Substitutions in a minibinder against a KfrA N-terminal domain protein

The starting design was a 91-residue minibinder that laid one of its strands alongside a strand of its target, a KfrA N-terminal DNA-binding domain-containing protein from Methylobacteriaceae. All structures and outcomes here were computed, so better and worse refer to predictions and not to measured affinities.

Target sequence: MSFDFPKPIREAKVDLSGLTEAQILIRRGVISLGERAFGPRWQSFFATALSEVAGRRITQAQVSQWISGSRPVPDALFEPTRRLAIRAAEDLERRAAEIRMEWAPAAPEEDKADLATLA

Starting binder sequence: MWYVRLIAIQKNENYDVYEYIWEFKTKEDAELFIEKFKELARKNGFEASEDKDDEGILMFFFDAISGENINLDVGGVIAPFYDGYAIIIEQ

Predicted complex (target, then binder):
């Protein structure tokens, strides 16, 4: 049975102009970093990773409130977010290297690689 | 009165944010709305989850699995969005 959704009594674009330029930039930066480092469902992973870097508990709800503009990203988290970004970049580089090694073409030898030299 | 407040984030250059509010006479009707919204959202490619904020308020999260905007037909007026949350408010 289908459900007849009522119309909302209000619909409005949220005005983000109350955020400072720095707050607007970090909001966009958090979104971009989260998606690039953790994929489309990044918010809970980002909260966990940021908690570790910042040394305090950060929740998915807080992250959602930051990117919705309900609350600004706290100034105290700017540097921990930068550190998280560098850590995430390093992890991506490491994972890329591991994938390349695992799938690299085999050496041209026919699987009898130096049986005479193995002791 | 009871309200459902949806905050929806659109994937575009500015990550525009939209607010939608529905009004209900009872908490049960607001909760029914949320359950039906979850069903519609999951059918159209959202994951729906919930958690409490730091003040203990239950938040209902909606995240498009594709990471792209999805158009939901909810009263005909919700802009396409890829991320959002809803809360139930008593007034």
């Amino acid at each position: 049975m289908s459900f007849d959704f009522p119309k909302p009594i209000r619909e409005a674009k949220v005005d983000l102009s109350g955020l400072t330029e720095a707050q607007i930039l970090i909001r966009r930066g958090v979104i971009s970093l989260g998606e690039r480092a953790f994929g489309p469902r990044w918010q809970s992973f980002f909260a966990t990773a940021l908690s570790e870097v910042a040394g305090r508990r950060i929740t998915q709800a807080q992250v959602s409130q930051w990117i919705s503009g309900s609350r600004p990203v706290p100034d105290a988290l700017f540097e921990p977010t930068r550190r998280l970004a560098i850590r995430a970049a390093e992890d991506l580089e490491r994972r890329a290297a591991e994938i390349r090694m695992e799938w690299a073409p085999a050496a041209p030898e026919e699987d009898k690689a130096d049986l005479a030299t193995l002791a | 009165m009871w309200y459902v407040r949806l905050i929806a984030i659109q994937k575009n250059e500015n990550y525009d944010v939209y607010e939608y509010i529905w009004e209900f006479k009872t908490k049960e009707d607001a909760e029914l709305f949320i359950e039906k919204f979850k069903e519609l959202a999951r059918k159209n490619g959202f994951e729906a989850s919930e958690d409490k904020d730091d003040e203990g308020i239950l938040m209902f999260f909606f995240d498009a699995i594709s990471g792209e905007n999805i158009n939901l037909d909810v009263g005909g007026v919700i802009a396409p969005f890829y991320d959002g949350y809803a809360i139930i408010i008593e007034q």

The binder's second strand made backbone hydrogen bonds through Val17, Glu19 and Ile21 to the target's Val14, Ala12, Arg10 and Ile9. The target's N-terminal loop, carrying Phe3, Phe5 and Pro6, rested against the binder's helix. Other binder strands and loops faced the target's helices, around Ile31 and Glu35 and from Gln60 to Ser68, while acidic binder residues paired with the target's Arg41 and Arg71. Each round altered the best design so far, called the reference, and was compared with it.

1. Tyr15Lys scored far below the reference. In the loop before the binder's second strand, Tyr15 had leaned on the target's Ile31 and made a backbone hydrogen bond to Arg27. Lysine kept both contacts and added a salt bridge to the target's Glu35. A thin, flexible chain probably covered Ile31 less well than a ring, and an exposed charge pair often gains little over interacting with water. Tyrosine stayed.

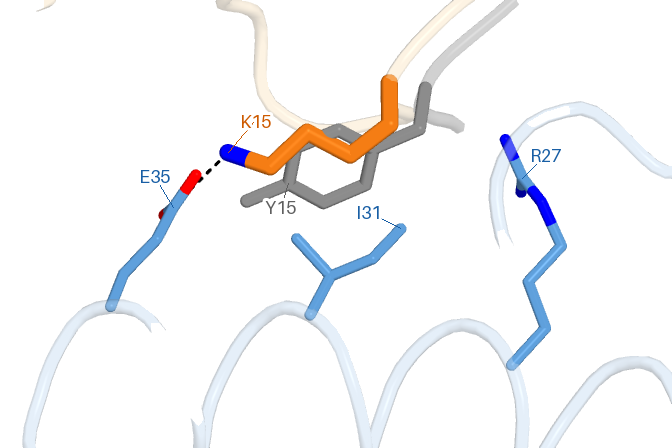
Tyr15Lys beside the target's Arg27, Ile31 and Glu35, with the old side chain in gray, the new one in orange and target residues in blue. Throughout, dashed lines are the polar contacts of just the one model drawn; the description keeps to bonds found in a majority of the models.

2. Val77Tyr left predicted affinity about the same. From a binder loop, valine had touched the target's Pro8, and the larger tyrosine spread across Pro6, Lys7 and Pro8. The binder's Lys11 also formed a salt bridge with the target's Glu35. The contacts did not explain why wider coverage brought no benefit, and the substitution was not kept.

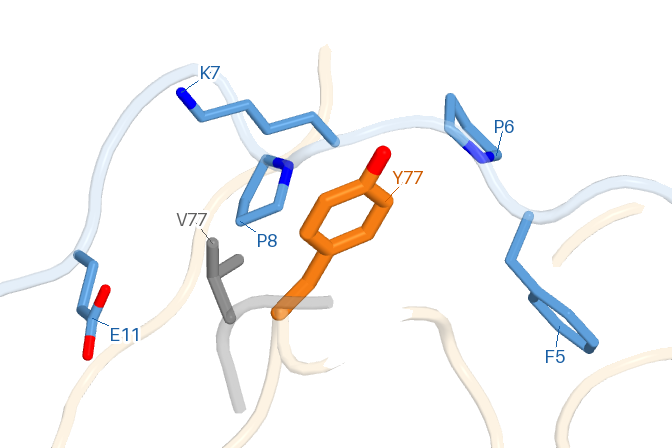
Val77Tyr with the target's Phe5, Pro6, Lys7, Pro8 and Glu11.

3. With Ile65Phe, the design scored level with the reference. This binder loop residue had only grazed the target's Pro40, whereas phenylalanine lay against Arg41. Elsewhere, the binder's Tyr85 gained a hydrogen bond to the target's Ser68. Aromatic rings can pair favorably with arginine, but here the contact seemed to be worth little, and isoleucine remained.

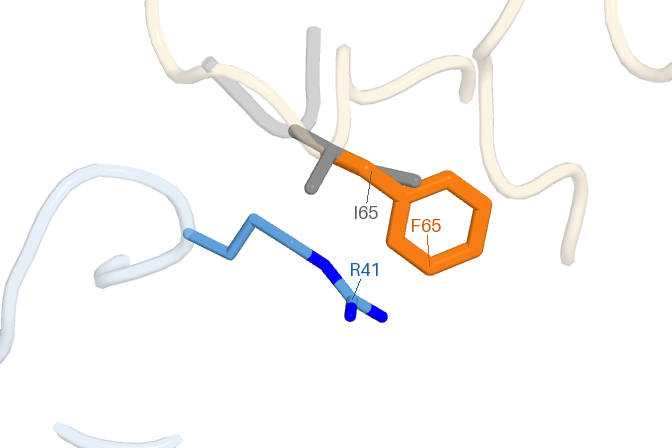
Ile65Phe next to the target's Arg41.

4. Val17Phe caused a large decrease in predicted affinity. At the start of the binder's paired strand, valine had made a backbone hydrogen bond to the target's Val14 and nestled against Val14 and Ser68. Phenylalanine preserved these contacts and reached the target's Leu16, while the binder's Asp54 lost its salt bridge to the target's Arg71. The ring may have been too bulky for the space where the target's strand and helix met. It was discarded.

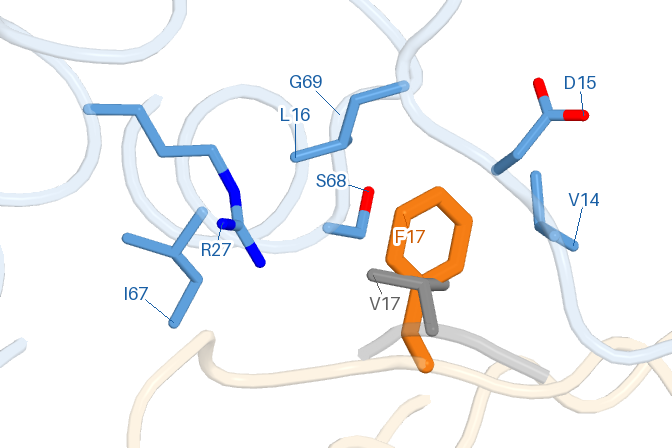
Val17Phe among target residues including Val14, Leu16, Arg27, Ile67 and Ser68.

5. Trp22Leu made no clear difference to predicted affinity. On the binder's second strand, leucine still met the target's Pro6 and Pro8 but could not supply tryptophan's hydrogen bond to the Pro6 backbone. The binder's Tyr20, Phe33 and Val74 each lost a contact with the target's N-terminal loop, while its Lys11, Val77 and Tyr85 gained contacts with the target. Either the changes offset each other or the hydrogen bond contributed little. The reference was unchanged.

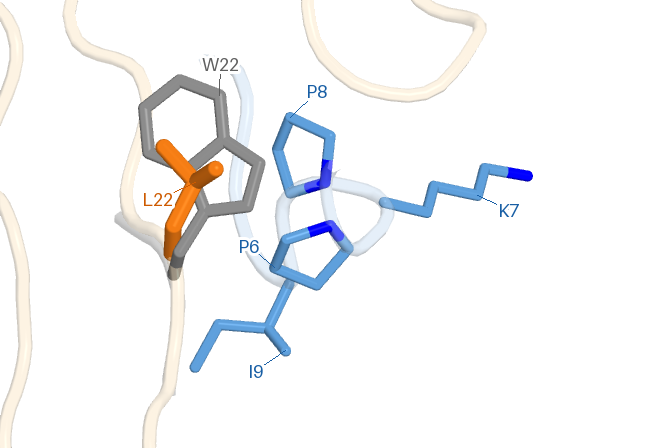
Trp22Leu against the target's Pro6, Lys7, Pro8 and Ile9.

6. Val77Thr scored about the same as the reference. Threonine, close to valine in shape but more polar, gave up the contact with the target's Pro8 and only brushed Glu11. The binder's Ile65 meanwhile settled against the target's Arg41. Since neither a larger nor a more polar residue had mattered, position 77 appeared to be a tolerant edge of the interface. Valine was retained.

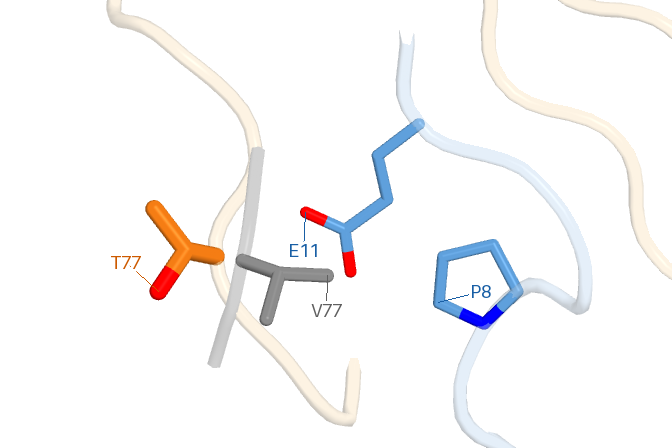
Val77Thr near the target's Pro8 and Glu11.

7. Asn14Glu and Tyr15Phe together left predicted affinity essentially unchanged. In this binder loop, glutamate replaced asparagine's hydrogen bond to the target's Arg28 with a salt bridge and added a backbone hydrogen bond to Arg27. Phenylalanine kept the tyrosine's contacts with the target's Ile31 and Arg27. Set beside round 1, this suggested that position 15 needed the ring more than the hydroxyl, although the glutamate could have masked a small loss. Neither was carried forward.

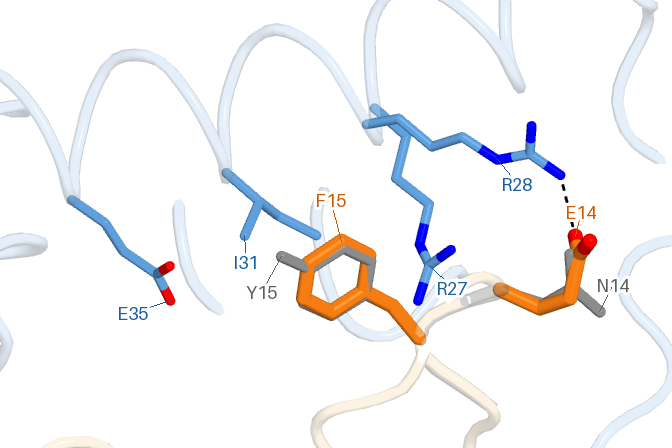
Asn14Glu and Tyr15Phe facing the target's Arg27, Arg28, Ile31 and Glu35.

8. Ile9Lys with Asp53Gly scored below the reference. On the binder's first strand, Ile9 had rested on the target's Ile67 and Ser68; lysine contacted Ile31 and Ile67 and formed a salt bridge with Glu35. Asp53, on the binder's third strand, had only skimmed the target's Ala61 and Gln65, and glycine made no lasting contact. The binder also lost contacts from Val17, Tyr20 and Asp54 to the target's Ser68, Pro8 and Arg71, respectively. A charge among nonpolar groups or a strand loosened by glycine could each have been responsible, and both substitutions were dropped.

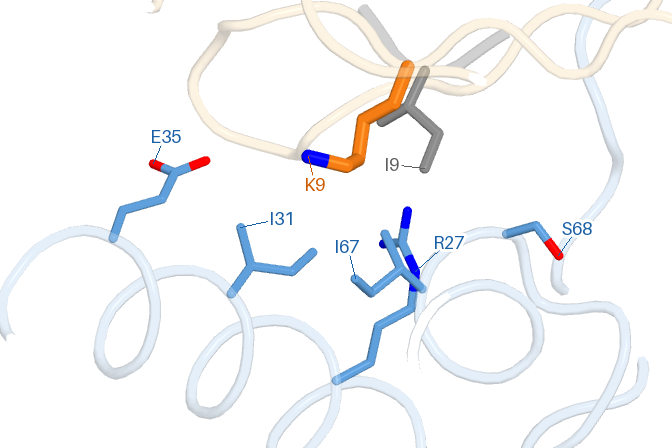
Ile9Lys with the target's Arg27, Ile31, Glu35, Ile67 and Ser68.

9. Val17Ile and Glu23Arg, both on the binder's second strand, decreased predicted affinity. Isoleucine kept valine's contacts and extended to the target's Leu16 and Arg27. Arginine lay on the target's Ile9, as glutamate had, and the binder's Tyr85 gained a hydrogen bond to the target's Ser68. Crowding at position 17 would agree with round 4, but the charge reversal at 23 might also have been costly. The pair was set aside.

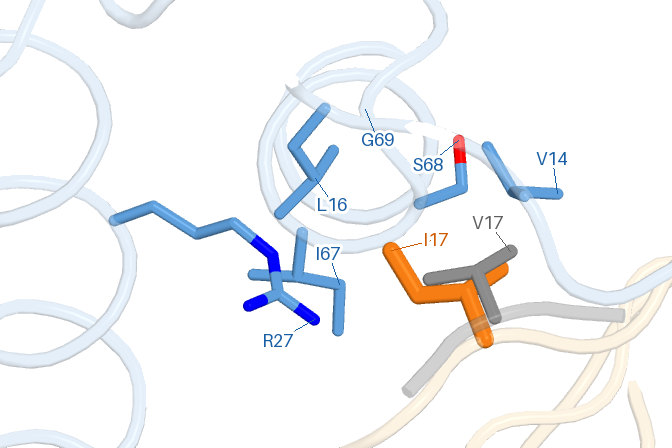
Val17Ile among target residues including Val14, Leu16, Arg27 and Ser68.

10. The combination of Val17Leu and Asp54Ser scored below the reference. Leucine made the same contacts with the target's Val14 and Ser68 as valine, while serine, in a binder loop, gave up the salt bridge to the target's Arg71. The binder's Tyr82 shifted its hydrogen bond from the target's Glu35 to Gln43, and Tyr15 moved against Glu35. Binder residues Tyr20 and Phe61 lost touch with the target's Pro8 and Gln60. Leucine's bulk and weaker preference for strands were plausible causes, but could not be separated from the lost charge. Neither substitution was kept.

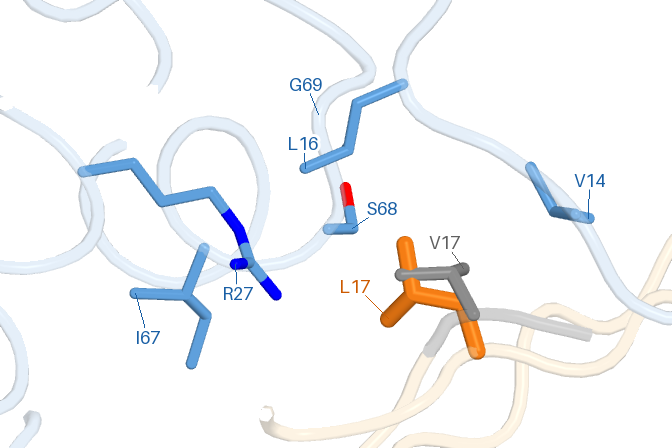
Val17Leu with target residues including Val14, Leu16, Ile67 and Ser68.

11. Val74Ala with Asp83Asn had little effect on predicted affinity. Alanine, in a binder loop, still touched the target's Phe5, and asparagine, on the fifth strand, preserved aspartate's hydrogen bond to the target's Gln43. That bond evidently did not require a charge. The binder's Tyr20 contact with target Pro8 and its Asp54 salt bridge to target Arg71 both disappeared, suggesting that neither alone explained the earlier decreases. The reference stood.

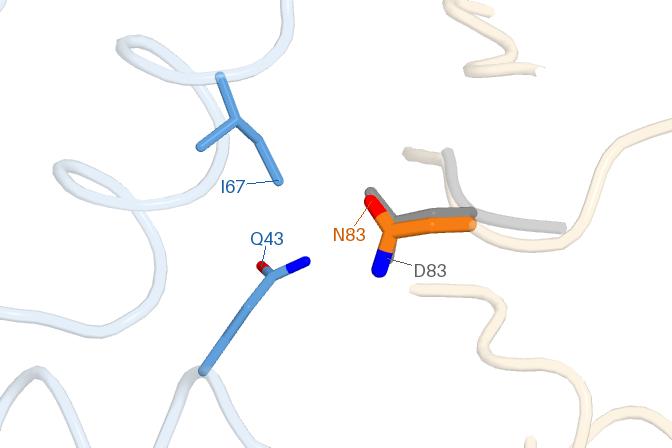
Asp83Asn beside the target's Gln43 and Ile67.

12. Tyr85Asn scored on a par with the reference. On the binder's fifth strand, tyrosine had covered the target's Ser64 and hydrogen-bonded to Ser70. The shorter asparagine bonded to Ser64 instead, and the binder's Lys11 paired with the target's Glu35. This serine-rich surface seemed to accept either polar arrangement, and tyrosine stayed in place.

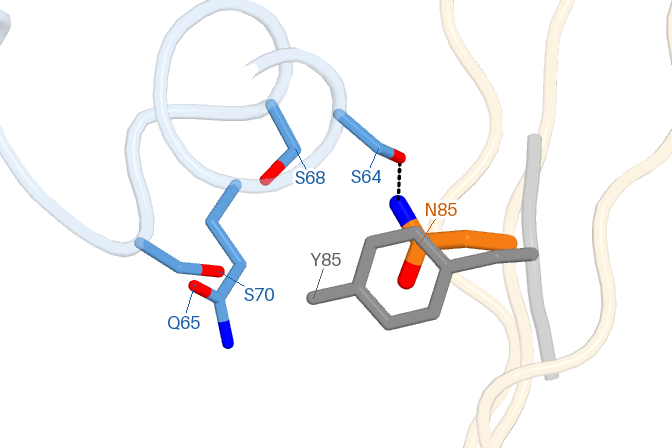
Tyr85Asn facing the target's Ser64, Gln65, Ser68 and Ser70.

13. Asp83Tyr increased predicted affinity. Where aspartate had hydrogen-bonded to the target's Gln43, tyrosine lay against Gln43, Ser64 and Ile67 and made hydrogen bonds to Gln60 and Ser64. The binder's Phe61 lost its contact with Ser64, while its Tyr15, Asp63 and Tyr85 gained contacts with the target's Glu35, Arg41 and Ser68, respectively. Since the similarly sized asparagine had done little in round 11, the gain probably came from a ring filling space between target helices while its hydroxyl found polar partners. This design became the reference.

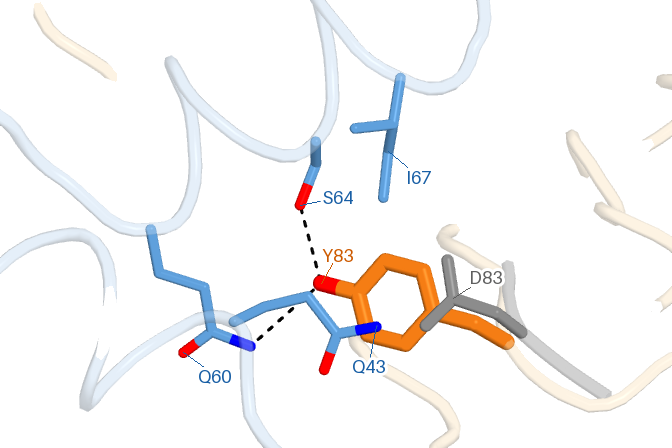
Asp83Tyr among the target's Gln43, Gln60, Ser64 and Ile67.

14. Phe33Met and Asp54Glu together scored about even with the new reference. On the binder's helix, methionine held the contact with the target's Phe5 but lost the one with Pro6. The longer glutamate left the target's Arg71 to touch and hydrogen-bond with Gln62. A flexible nonpolar residue appeared adequate beside Phe5, and the salt bridge again looked dispensable. Neither substitution was adopted.

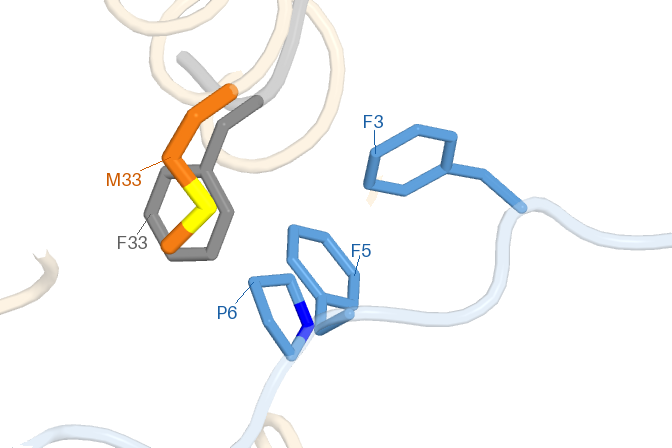
Phe33Met by the target's Phe3, Phe5 and Pro6.

15. With Phe61Thr, predicted affinity decreased sharply. From the binder's fourth strand, phenylalanine had covered the target's Gln60 and Ala61, whereas threonine scarcely reached Gln60. The binder's Tyr83 lost its hydrogen bond to Gln60 and its Asp54 lost the salt bridge to the target's Arg71, although Tyr82 gained contact with the target's Glu35. Removing the ring probably left a gap against the helix and may have deprived Tyr83 of support. Phenylalanine was retained.

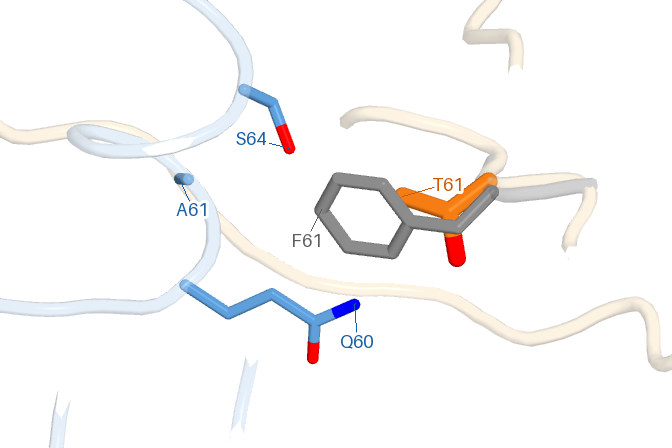
Phe61Thr opposite the target's Gln60, Ala61 and Ser64.

16. Ile7Leu with Ile65Asp scored above the reference. On the binder's first strand, leucine rested on the target's Ser68, which isoleucine had only grazed. Aspartate turned a slight contact with the target's Pro40 and Arg41 into a salt bridge with Arg41. The binder's Asp53 also gained a hydrogen bond to the target's Gln65, and its Met59 came against the same residue. An acid may have suited Arg41 better than the ring tried in round 3, but neither substitution was tested alone, so the gain belonged to the pair. Both entered the reference.

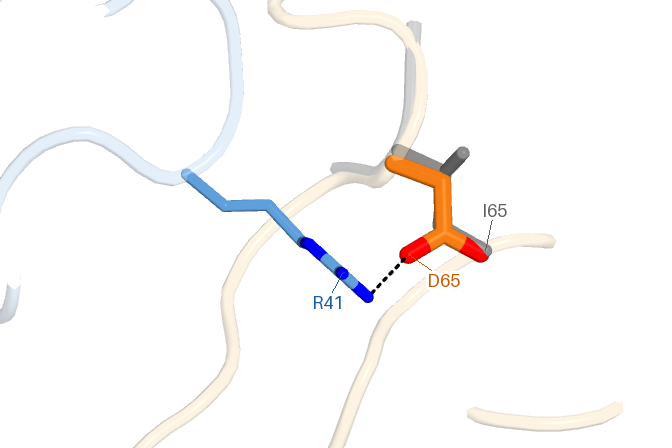
Ile65Asp next to the target's Arg41.

17. Val17Asn with Tyr18Phe scored far below the reference. On the binder's paired strand, asparagine kept valine's contacts and added a hydrogen bond to the backbone of the target's Ser68. Phenylalanine still lay on the target's Lys13 and also touched Ala12. Asparagine is polar and favors strands less than valine, which may have outweighed its new bond, though a cost from Tyr18Phe could not be excluded. Both were dropped.

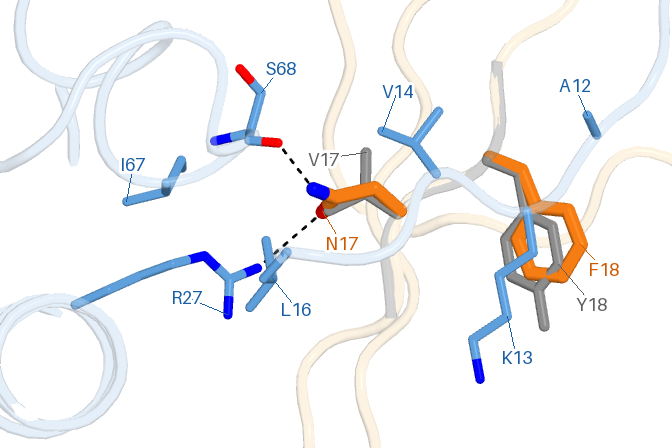
Val17Asn and Tyr18Phe with target residues including Ala12, Lys13, Val14 and Ser68.

The best design was the one from round 16, carrying Ile7Leu, Ile65Asp and Asp83Tyr. It scored far above the starting design, and its interface was predicted with confidence.

Final binder sequence: MWYVRLLAIQKNENYDVYEYIWEFKTKEDAELFIEKFKELARKNGFEASEDKDDEGILMFFFDADSGENINLDVGGVIAPFYYGYAIIIEQ

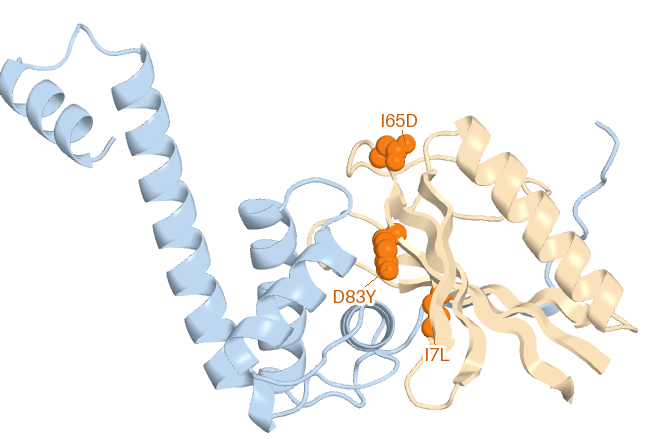
The whole final complex, with the target in pale blue, the binder in pale orange and side chains that differ from the start as orange spheres.

For this target, the predictions favored a paired strand at binder positions 17 to 21, with small, branched, nonpolar valine at 17. Every design with a larger or polar residue there scored lower, although only phenylalanine was tried alone. They also favored aromatic rings against the target's helices: tyrosine or phenylalanine at binder position 15 over Ile31, phenylalanine at 61 over Gln60 and Ala61, and tyrosine at 83 reaching Gln43, Gln60, Ser64 and Ile67. Leucine at 7 by the target's Ser68 and aspartate at 65 by its Arg41 were favored as a pair. A nonpolar surface on the binder's helix met the target's Phe3 and Phe5 in both the starting and final designs, but was only lightly probed. Binder positions 22, 77 and 85 tolerated the substitutions tried, as did 14, 33 and 74 in combinations. The predictions argued against shrinking position 61 and against trading nonpolar contact for a lysine salt bridge to the target's Glu35, clearly at binder position 15 and possibly at 9. An added contact or hydrogen bond was not by itself a sign of higher predicted affinity.